# Side-chain changes in a nanobody designed against RsfS

The target was the ribosomal silencing factor RsfS from Candidatus Bipolaricaulota.

Target sequence: MSGPERALLDRAAALLAAKKGARLTVVDVGASSIPTSYFLIASGENPVHVRALGNELLAKMPLAPRRVEGMREGRWALLDYGDFVVHLFHDEVRAFYDIEGIWPQTQVTPWTGLHTSPPSV

Starting nanobody (VHH), numbered sequentially like the target: EVQLVESGGGLVQPGGSLRLSCAASGFLFVVYGMSWVRQAPGKGLEWVATIIPVSFYIDYVDSVKGRFTISRDNAKKSLYLQMNSLRAEDTAVYYCAKLRTGSDEVEYRGQGTLVTVSS

This is the structural model for those sequences.
């Protein structure tokens, strides 16, 4: 995936990083038989932090997700933007579900934030 | 819309085997934990088995361990329960269940498939 889909994913990831989301990870699921191209996965330190991460996306992304799950509990929040899906985990819950482990390591990439905000200079 | 459609139930003698299938649609099947739950006549729901997408997270109720095997096919969006060495107490309606994110709580279940174990 390239172009506008990746730009929106990178924007979401930058918002999560600015709110102290941890271990931001991109999974390329485009070859899968599911109707999305990428997962963006991040950890929060506790349920309140996970909800804050999700609320940041709801407040600042340029479009609303098609579906939101798990925000109240703050264990595993899911925000479905269509071309990509954001997964926000309480850190301990992330290890248990290990959804990124479903795919080969060649499809799993840390999001490092390099060149995420070039126009601010 | 979430849909879960169970099949494969029927009448079987004690010691027999059945394989239940569940066709899922309307959600990102591959990321969700899935369960089988059952309800014997006049009883409440009983959890039977859970499978999380990473295969080492499989668990069963003690009464079926060694006899039942849960599996999933993510490409076909299908959940299965292989039931061997069936006993009269396994008689129940069996439901395929989608779990909530981050929980073992059932969010949706299908209409069920009846398994009757009788001589």
């Amino acid at each position: 995936m390239s172009g506008p889909e990746r730009a929106l994913l990178d924007r979401a990831a930058a918002l999560l990083a600015a709110k102290k989301g941890a271990r931001l990870t991109v999974v390329d699921v485009g070859a899968s038989s599911i109707p999305t191209s990428y997962f963006l996965i991040a950890s929060g330190e506790n349920p309140v932090h996970v909800r804050a991460l999700g609320n940041e996306l709801l407040a600042k992304m340029p479009l609303a997700p098609r579906r939101v799950e798990g925000m109240r509990e703050g264990r595993w929040a899911l925000l479905d933007y269509g071309d990509f899906v954001v997964h926000l985990f309480h850190d301990e819950v992330r290890a248990f579900y290990d959804i990124e482990g479903i795919w080969p390591q060649t499809q799993v990439t840390p999001w490092t934030g390099l060149h995420t905000s070039p126009p601010s200079v | 819309e979430v849909q879960l459609v169970e099949s494969g139930g029927g009448l079987v003698q004690p010691g027999g085997s059945l394989r239940l299938s569940c066709a899922a649609s309307g959600f990102l099947f591959v990321v969700y934990g899935m369960s089988w739950v059952r309800q014997a006549p006049g009883k409440g729901l009983e959890w039977v088995a859970t499978i999380i997408p990473v295969s080492f997270y499989i668990d069963y109720v003690d009464s079926v361990k060694g006899r039942f095997t849960i599996s999933r096919d993510n490409a076909k969006k299908s959940l299965y329960l292989q039931m061997n060495s069936l006993r009269a107490e396994d008689t129940a309606v069996y439901y395929c269940a989608k779990l909530r994110t981050g929980s073992d709580e059932v969010e949706y279940r299908g209409q069920g498939t009846l398994v009757t174990v009788s001589s």

All structures and outcomes below were predicted by a structural model, and although plausible, none was checked by experiment.

## 1. V31Y

The first candidate, V31Y in CDR1, was predicted to be deleterious relative to the starting design. The binder's V31 had rested against the aromatic rings of target F39 and W76. With tyrosine there, the nanobody could not be placed reliably on the target. A large ring may not have fitted the space that held a compact valine.

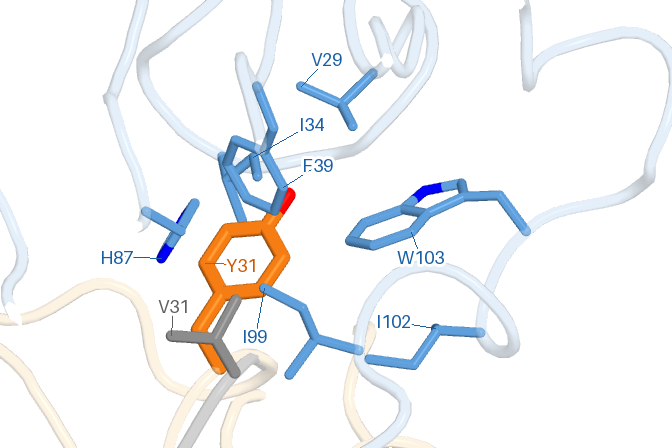
V31Y laid onto the starting design's pose near target F39, H87 and W103, with the old side chain gray, the new one orange and target residues blue. Dashes in these pictures mark polar contacts in a single prediction; only those that persist from model to model count as bonds in the text.

## 2. V31M

Methionine at the same position, V31M, was also expected to reduce affinity. Valine's packing against target F39 and W76 gave way to an uncertain binding arrangement. Methionine is hydrophobic and flexible but longer than valine, which suggested that size or shape mattered here as well as hydrophobicity.

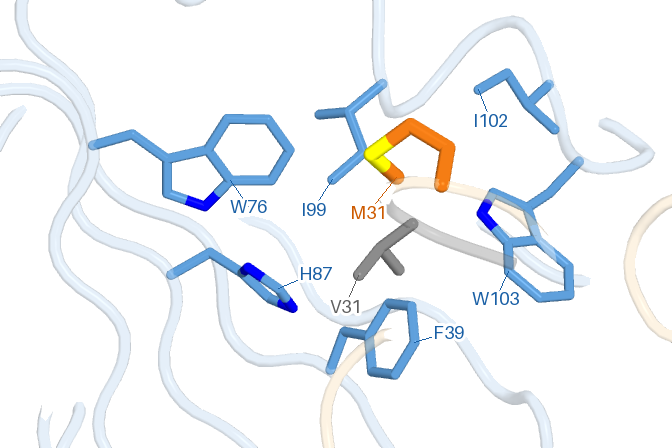
V31M amid target F39, W76, H87, I99, I102 and W103.

## 3. V31L and P53I

Pairing V31L in CDR1 with P53I in CDR2 was predicted to be deleterious. Binder V31 had met target F39 and W76, and binder P53 had touched target I102, but the candidate yielded no trustworthy complex. Leucine added bulk, while isoleucine removed proline's restraint on the backbone. Either could have been responsible.

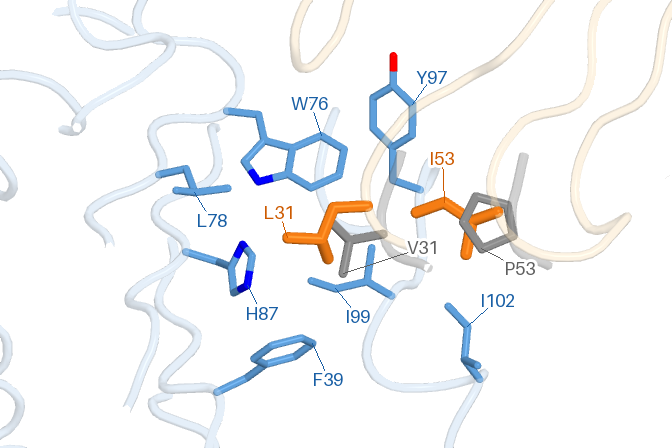
V31L and P53I with nearby target residues, including F39, W76, Y97 and I102.

## 4. L28V

Shortening a CDR1 side chain through L28V was expected to reduce affinity. The binder's leucine had reached a hydrophobic patch formed by target I34, P35 and V85. The candidate's placement was uncertain, but valine may have been too short to cover that patch.

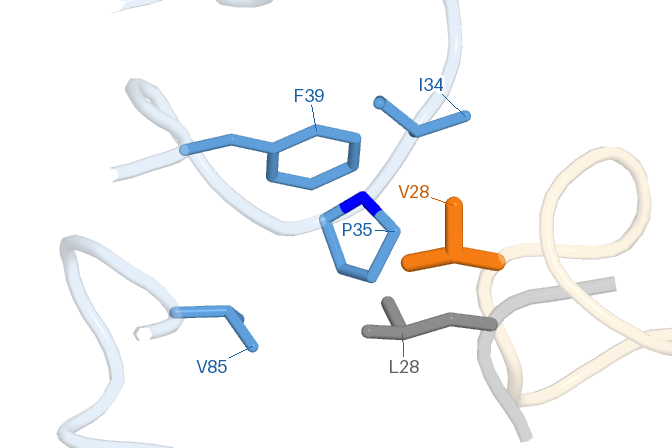
L28V beside target I34, P35, F39 and V85.

## 5. V30I

The CDR1 change V30I was predicted to be deleterious. Binder V30 had nestled against target I102 and W103, whereas the isoleucine candidate had no well-defined binding mode. Isoleucine is only one carbon larger, so the fit may already have been snug.

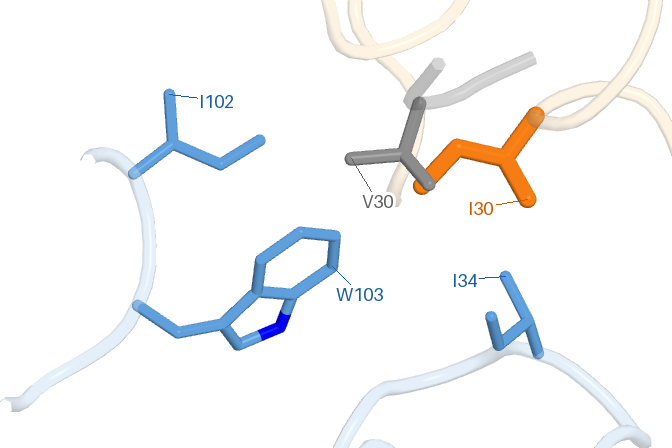
V30I next to target I34, I102 and W103.

## 6. I52M

Reduced affinity was also expected from I52M in CDR2. The binder's isoleucine had lain against target F96 and Y97, and no dependable contacts could be assigned to methionine. A branched, less mobile side chain may have offered those rings a better-shaped surface.

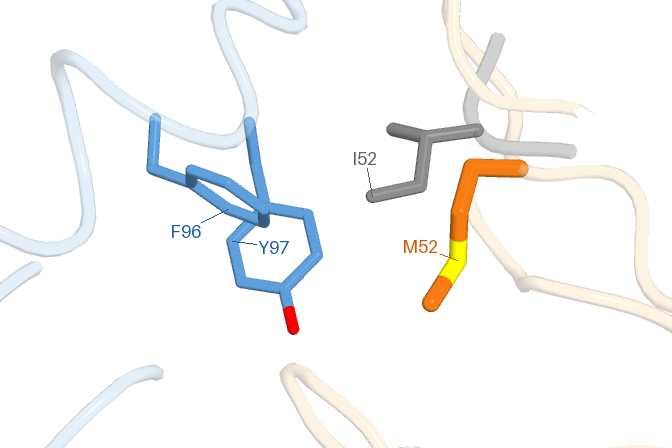
I52M alongside target F96 and Y97.

## 7. I52W and V54Y

Together, the CDR2 changes I52W and V54Y were predicted to be deleterious. Binder I52 had contacted target F96 and Y97, with binder V54 against target D98. The candidate could not be positioned with confidence. Two bulky rings might have crowded this stretch of the target, though their separate effects were unknown.

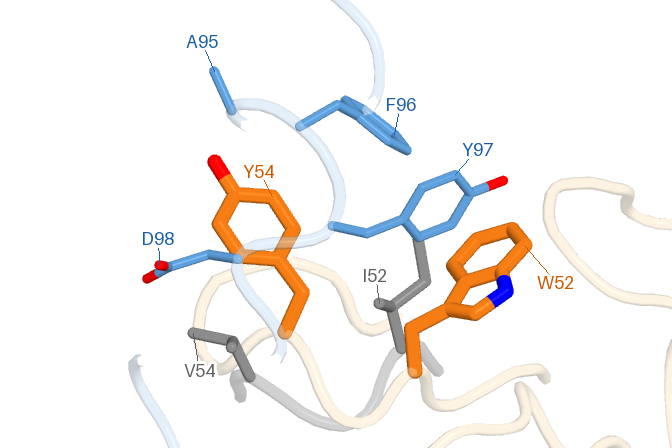
I52W and V54Y near target A95, F96, Y97 and D98.

## 8. S103M

In CDR3, S103M was expected to reduce affinity, so the starting design remained the current lead. The backbone of binder S103 had formed a hydrogen bond to target Y97, but the methionine complex was too uncertain to interpret. A long hydrophobic side chain may have suited this loop less well than a small polar one.

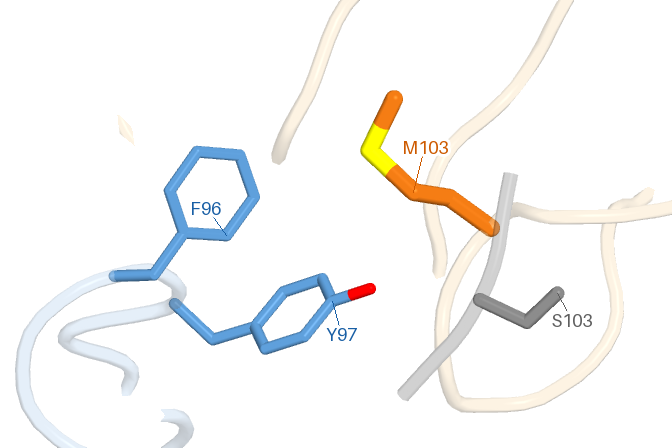
S103M with target F96 and Y97.

## 9. V54N

The CDR2 change V54N was predicted to be strongly beneficial, and this candidate became the current lead. Valine had placed a nonpolar surface against the acidic target D98. Asparagine instead formed hydrogen bonds to the backbone of target F96 and Y97 and leaned on target I102. Its amide probably helped by pairing with backbone groups that valine could not satisfy.

Contacts shifted elsewhere too. Binder P53 now met target Y97, and the backbone of binder framework residue A75 bonded to target S33. The salt bridge from binder K98 to target E69 disappeared, as did hydrogen bonds from binder T101 and G102 to target W76 and R75, respectively. A large predicted gain could therefore coexist with the loss of attractive-looking contacts.

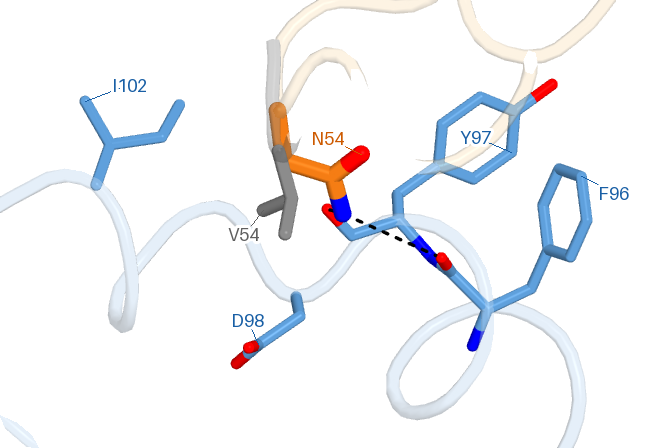
V54N among target F96, Y97, D98 and I102.

## 10. F56K

Added to the V54N lead, F56K in CDR2 was expected to enhance affinity and was carried forward. Phenylalanine had made no consistent contact with the target, and lysine only grazed target D98. A positive charge near that aspartate may have helped, as may removing an unused hydrophobic ring, but so faint a contact did not establish the cause.

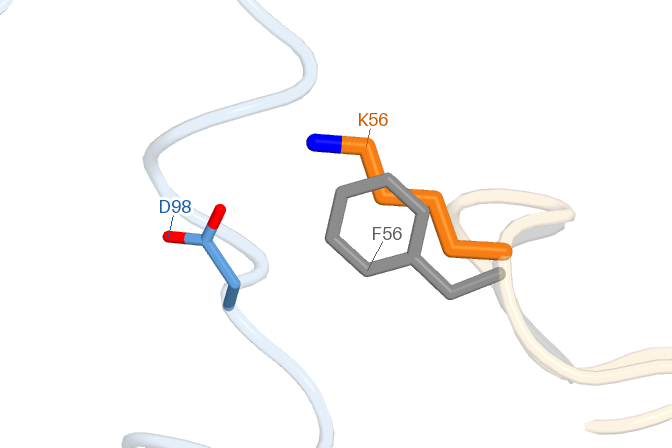
F56K shown with target D98.

## 11. G102N

The next candidate, G102N in CDR3, was predicted to be deleterious and was not kept. In the current lead, the backbone of binder G102 formed a hydrogen bond to target Y97. Asparagine bonded to that residue through its side chain instead, and pressed against both it and target W76. The added packing did not explain the decline; perhaps the loop needed a backbone shape that glycine adopts more easily.

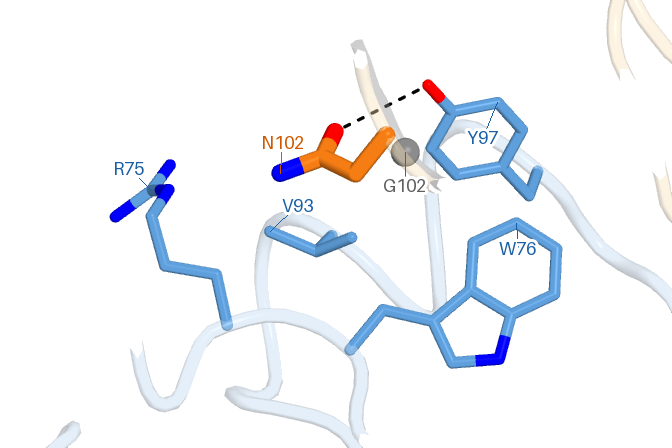
G102N surrounded by target R75, W76, V93 and Y97.

## 12. L28Y and T101L

Combining L28Y in CDR1 with T101L in CDR3 was predicted to be beneficial, and both joined V54N and F56K in the current lead. Just before this change, binder L28 had touched target I34 and F39. Tyrosine spread across target I34, P35, T36, D80 and V85 and formed a hydrogen bond to D80, its ring and hydroxyl apparently suiting a hydrophobic patch with an acidic edge.

Binder T101 had hydrogen-bonded to target E69 and touched target W76. Leucine gave up that bond but packed against target E69, W76 and L78, while the backbone of binder G102 regained its bond to target R75. Both changes made chemical sense, but neither could be credited alone.

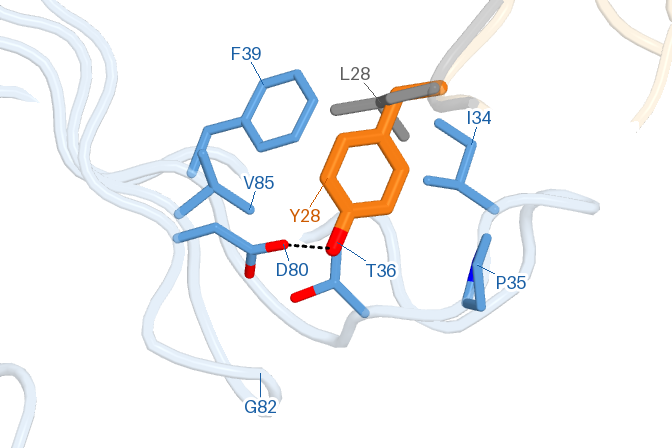
L28Y with target residues including I34, P35, T36, D80 and V85.

## 13. L101M

Relative to the new lead, L101M in CDR3 was expected to reduce affinity, so leucine stayed. Methionine kept the contacts with target E69, W76 and L78 and added target A77, while binder V30 gained contact with target F39. These contacts did not account for the result. One possibility was the greater cost of holding a flexible side chain still.

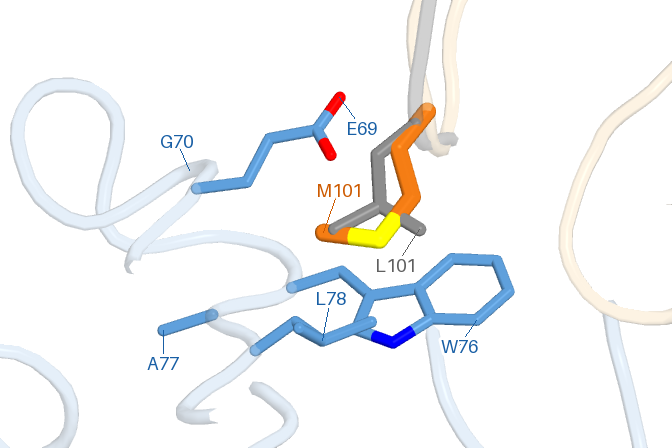
L101M near target E69, G70, W76, A77 and L78.

## 14. Y28D and E107Y

A candidate carrying Y28D in CDR1 and E107Y in CDR3 was predicted to be deleterious, and neither change was retained. Of tyrosine's broad footprint, aspartate kept only target I34, losing the hydrogen bond to target D80. E107Y removed a negative charge near target E69, but the new tyrosine found no lasting partner.

Binder K77 gained a hydrogen bond to the backbone of target S33. Meanwhile, binder A75 and G102 lost their bonds to target S33 and R75, and binder V30 lost touch with target I34. Poorer packing at binder position 28 plausibly outweighed any relief of repulsion, although the changes were not tested separately.

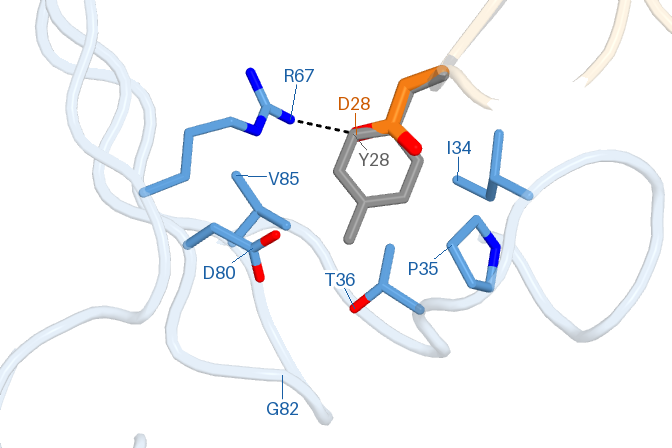
Y28D with target residues including I34, P35, R67, D80 and V85.

## 15. L101F

The CDR3 change L101F was expected to reduce affinity sharply, leaving the current lead in place. Phenylalanine touched target E69, W76 and L78, just as leucine had. However, binder V31 lost contact with target H87, binder Y32 no longer packed against target E69, and binder G102 lost its backbone bond to target R75. The rigid ring may have wedged neighboring parts of the interface apart.

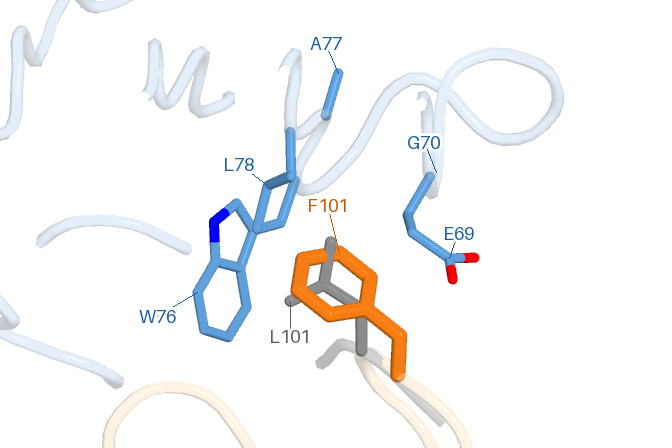
L101F beside target E69, G70, W76, A77 and L78.

## 16. S103N

The change S103N in CDR3 was predicted to be neutral and was not carried forward. In the current lead, binder S103 only brushed target Y97, and asparagine made similarly marginal contact with target E73 and Y97. Exchanging small polar residues at the fringe of the interface seemed to matter little.

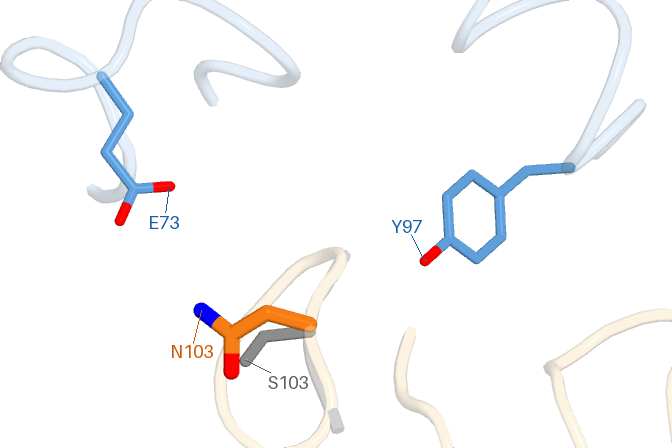
S103N next to target E73 and Y97.

## The final design

The best design overall was candidate 12, carrying L28Y, V54N, F56K and T101L. Its interface was modelled with confidence, and its changes together were expected to enhance affinity greatly over the start.

Final sequence: EVQLVESGGGLVQPGGSLRLSCAASGFYFVVYGMSWVRQAPGKGLEWVATIIPNSKYIDYVDSVKGRFTISRDNAKKSLYLQMNSLRAEDTAVYYCAKLRLGSDEVEYRGQGTLVTVSS

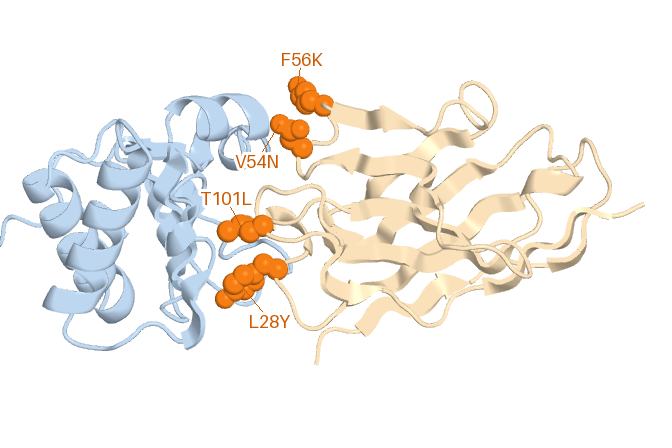
The whole final complex, with the target pale blue, the binder pale orange and the side chains that differ from the start as orange spheres.

## What the predictions favored against RsfS

In CDR1, the predictions favored compact valines at binder positions 30 and 31, the first against target I34, I102 and W103 and the second against target F39, W76 and H87. Binder position 28 appeared to need more reach, with tyrosine covering the patch around target I34 and bonding to target D80. Binder Y32, never varied, bonded to target E69.

In CDR2, the largest predicted gain came from asparagine at position 54, whose amide reached the target backbone at Y97. Binder I52, P53 and Y57 supplied packing around target F96 and Y97. At binder position 56, lysine was preferred to phenylalanine near target D98.

In CDR3, the predictions favored leucine at position 101 against target E69, W76 and L78, although its advantage over threonine was seen only alongside L28Y. Glycine suited binder position 102, where its backbone bonded to target R75 and Y97, and a small polar residue sufficed at binder position 103.

The predictions argued against enlarging binder positions 30 and 31, shortening position 28, replacing G102 with asparagine, or placing methionine at 52, 101 or 103. Phenylalanine at 101 was especially unfavorable. Extra contact alone was a poor guide: the favored side chains appeared to fit the available space and to offer polar groups where the target had partners for them.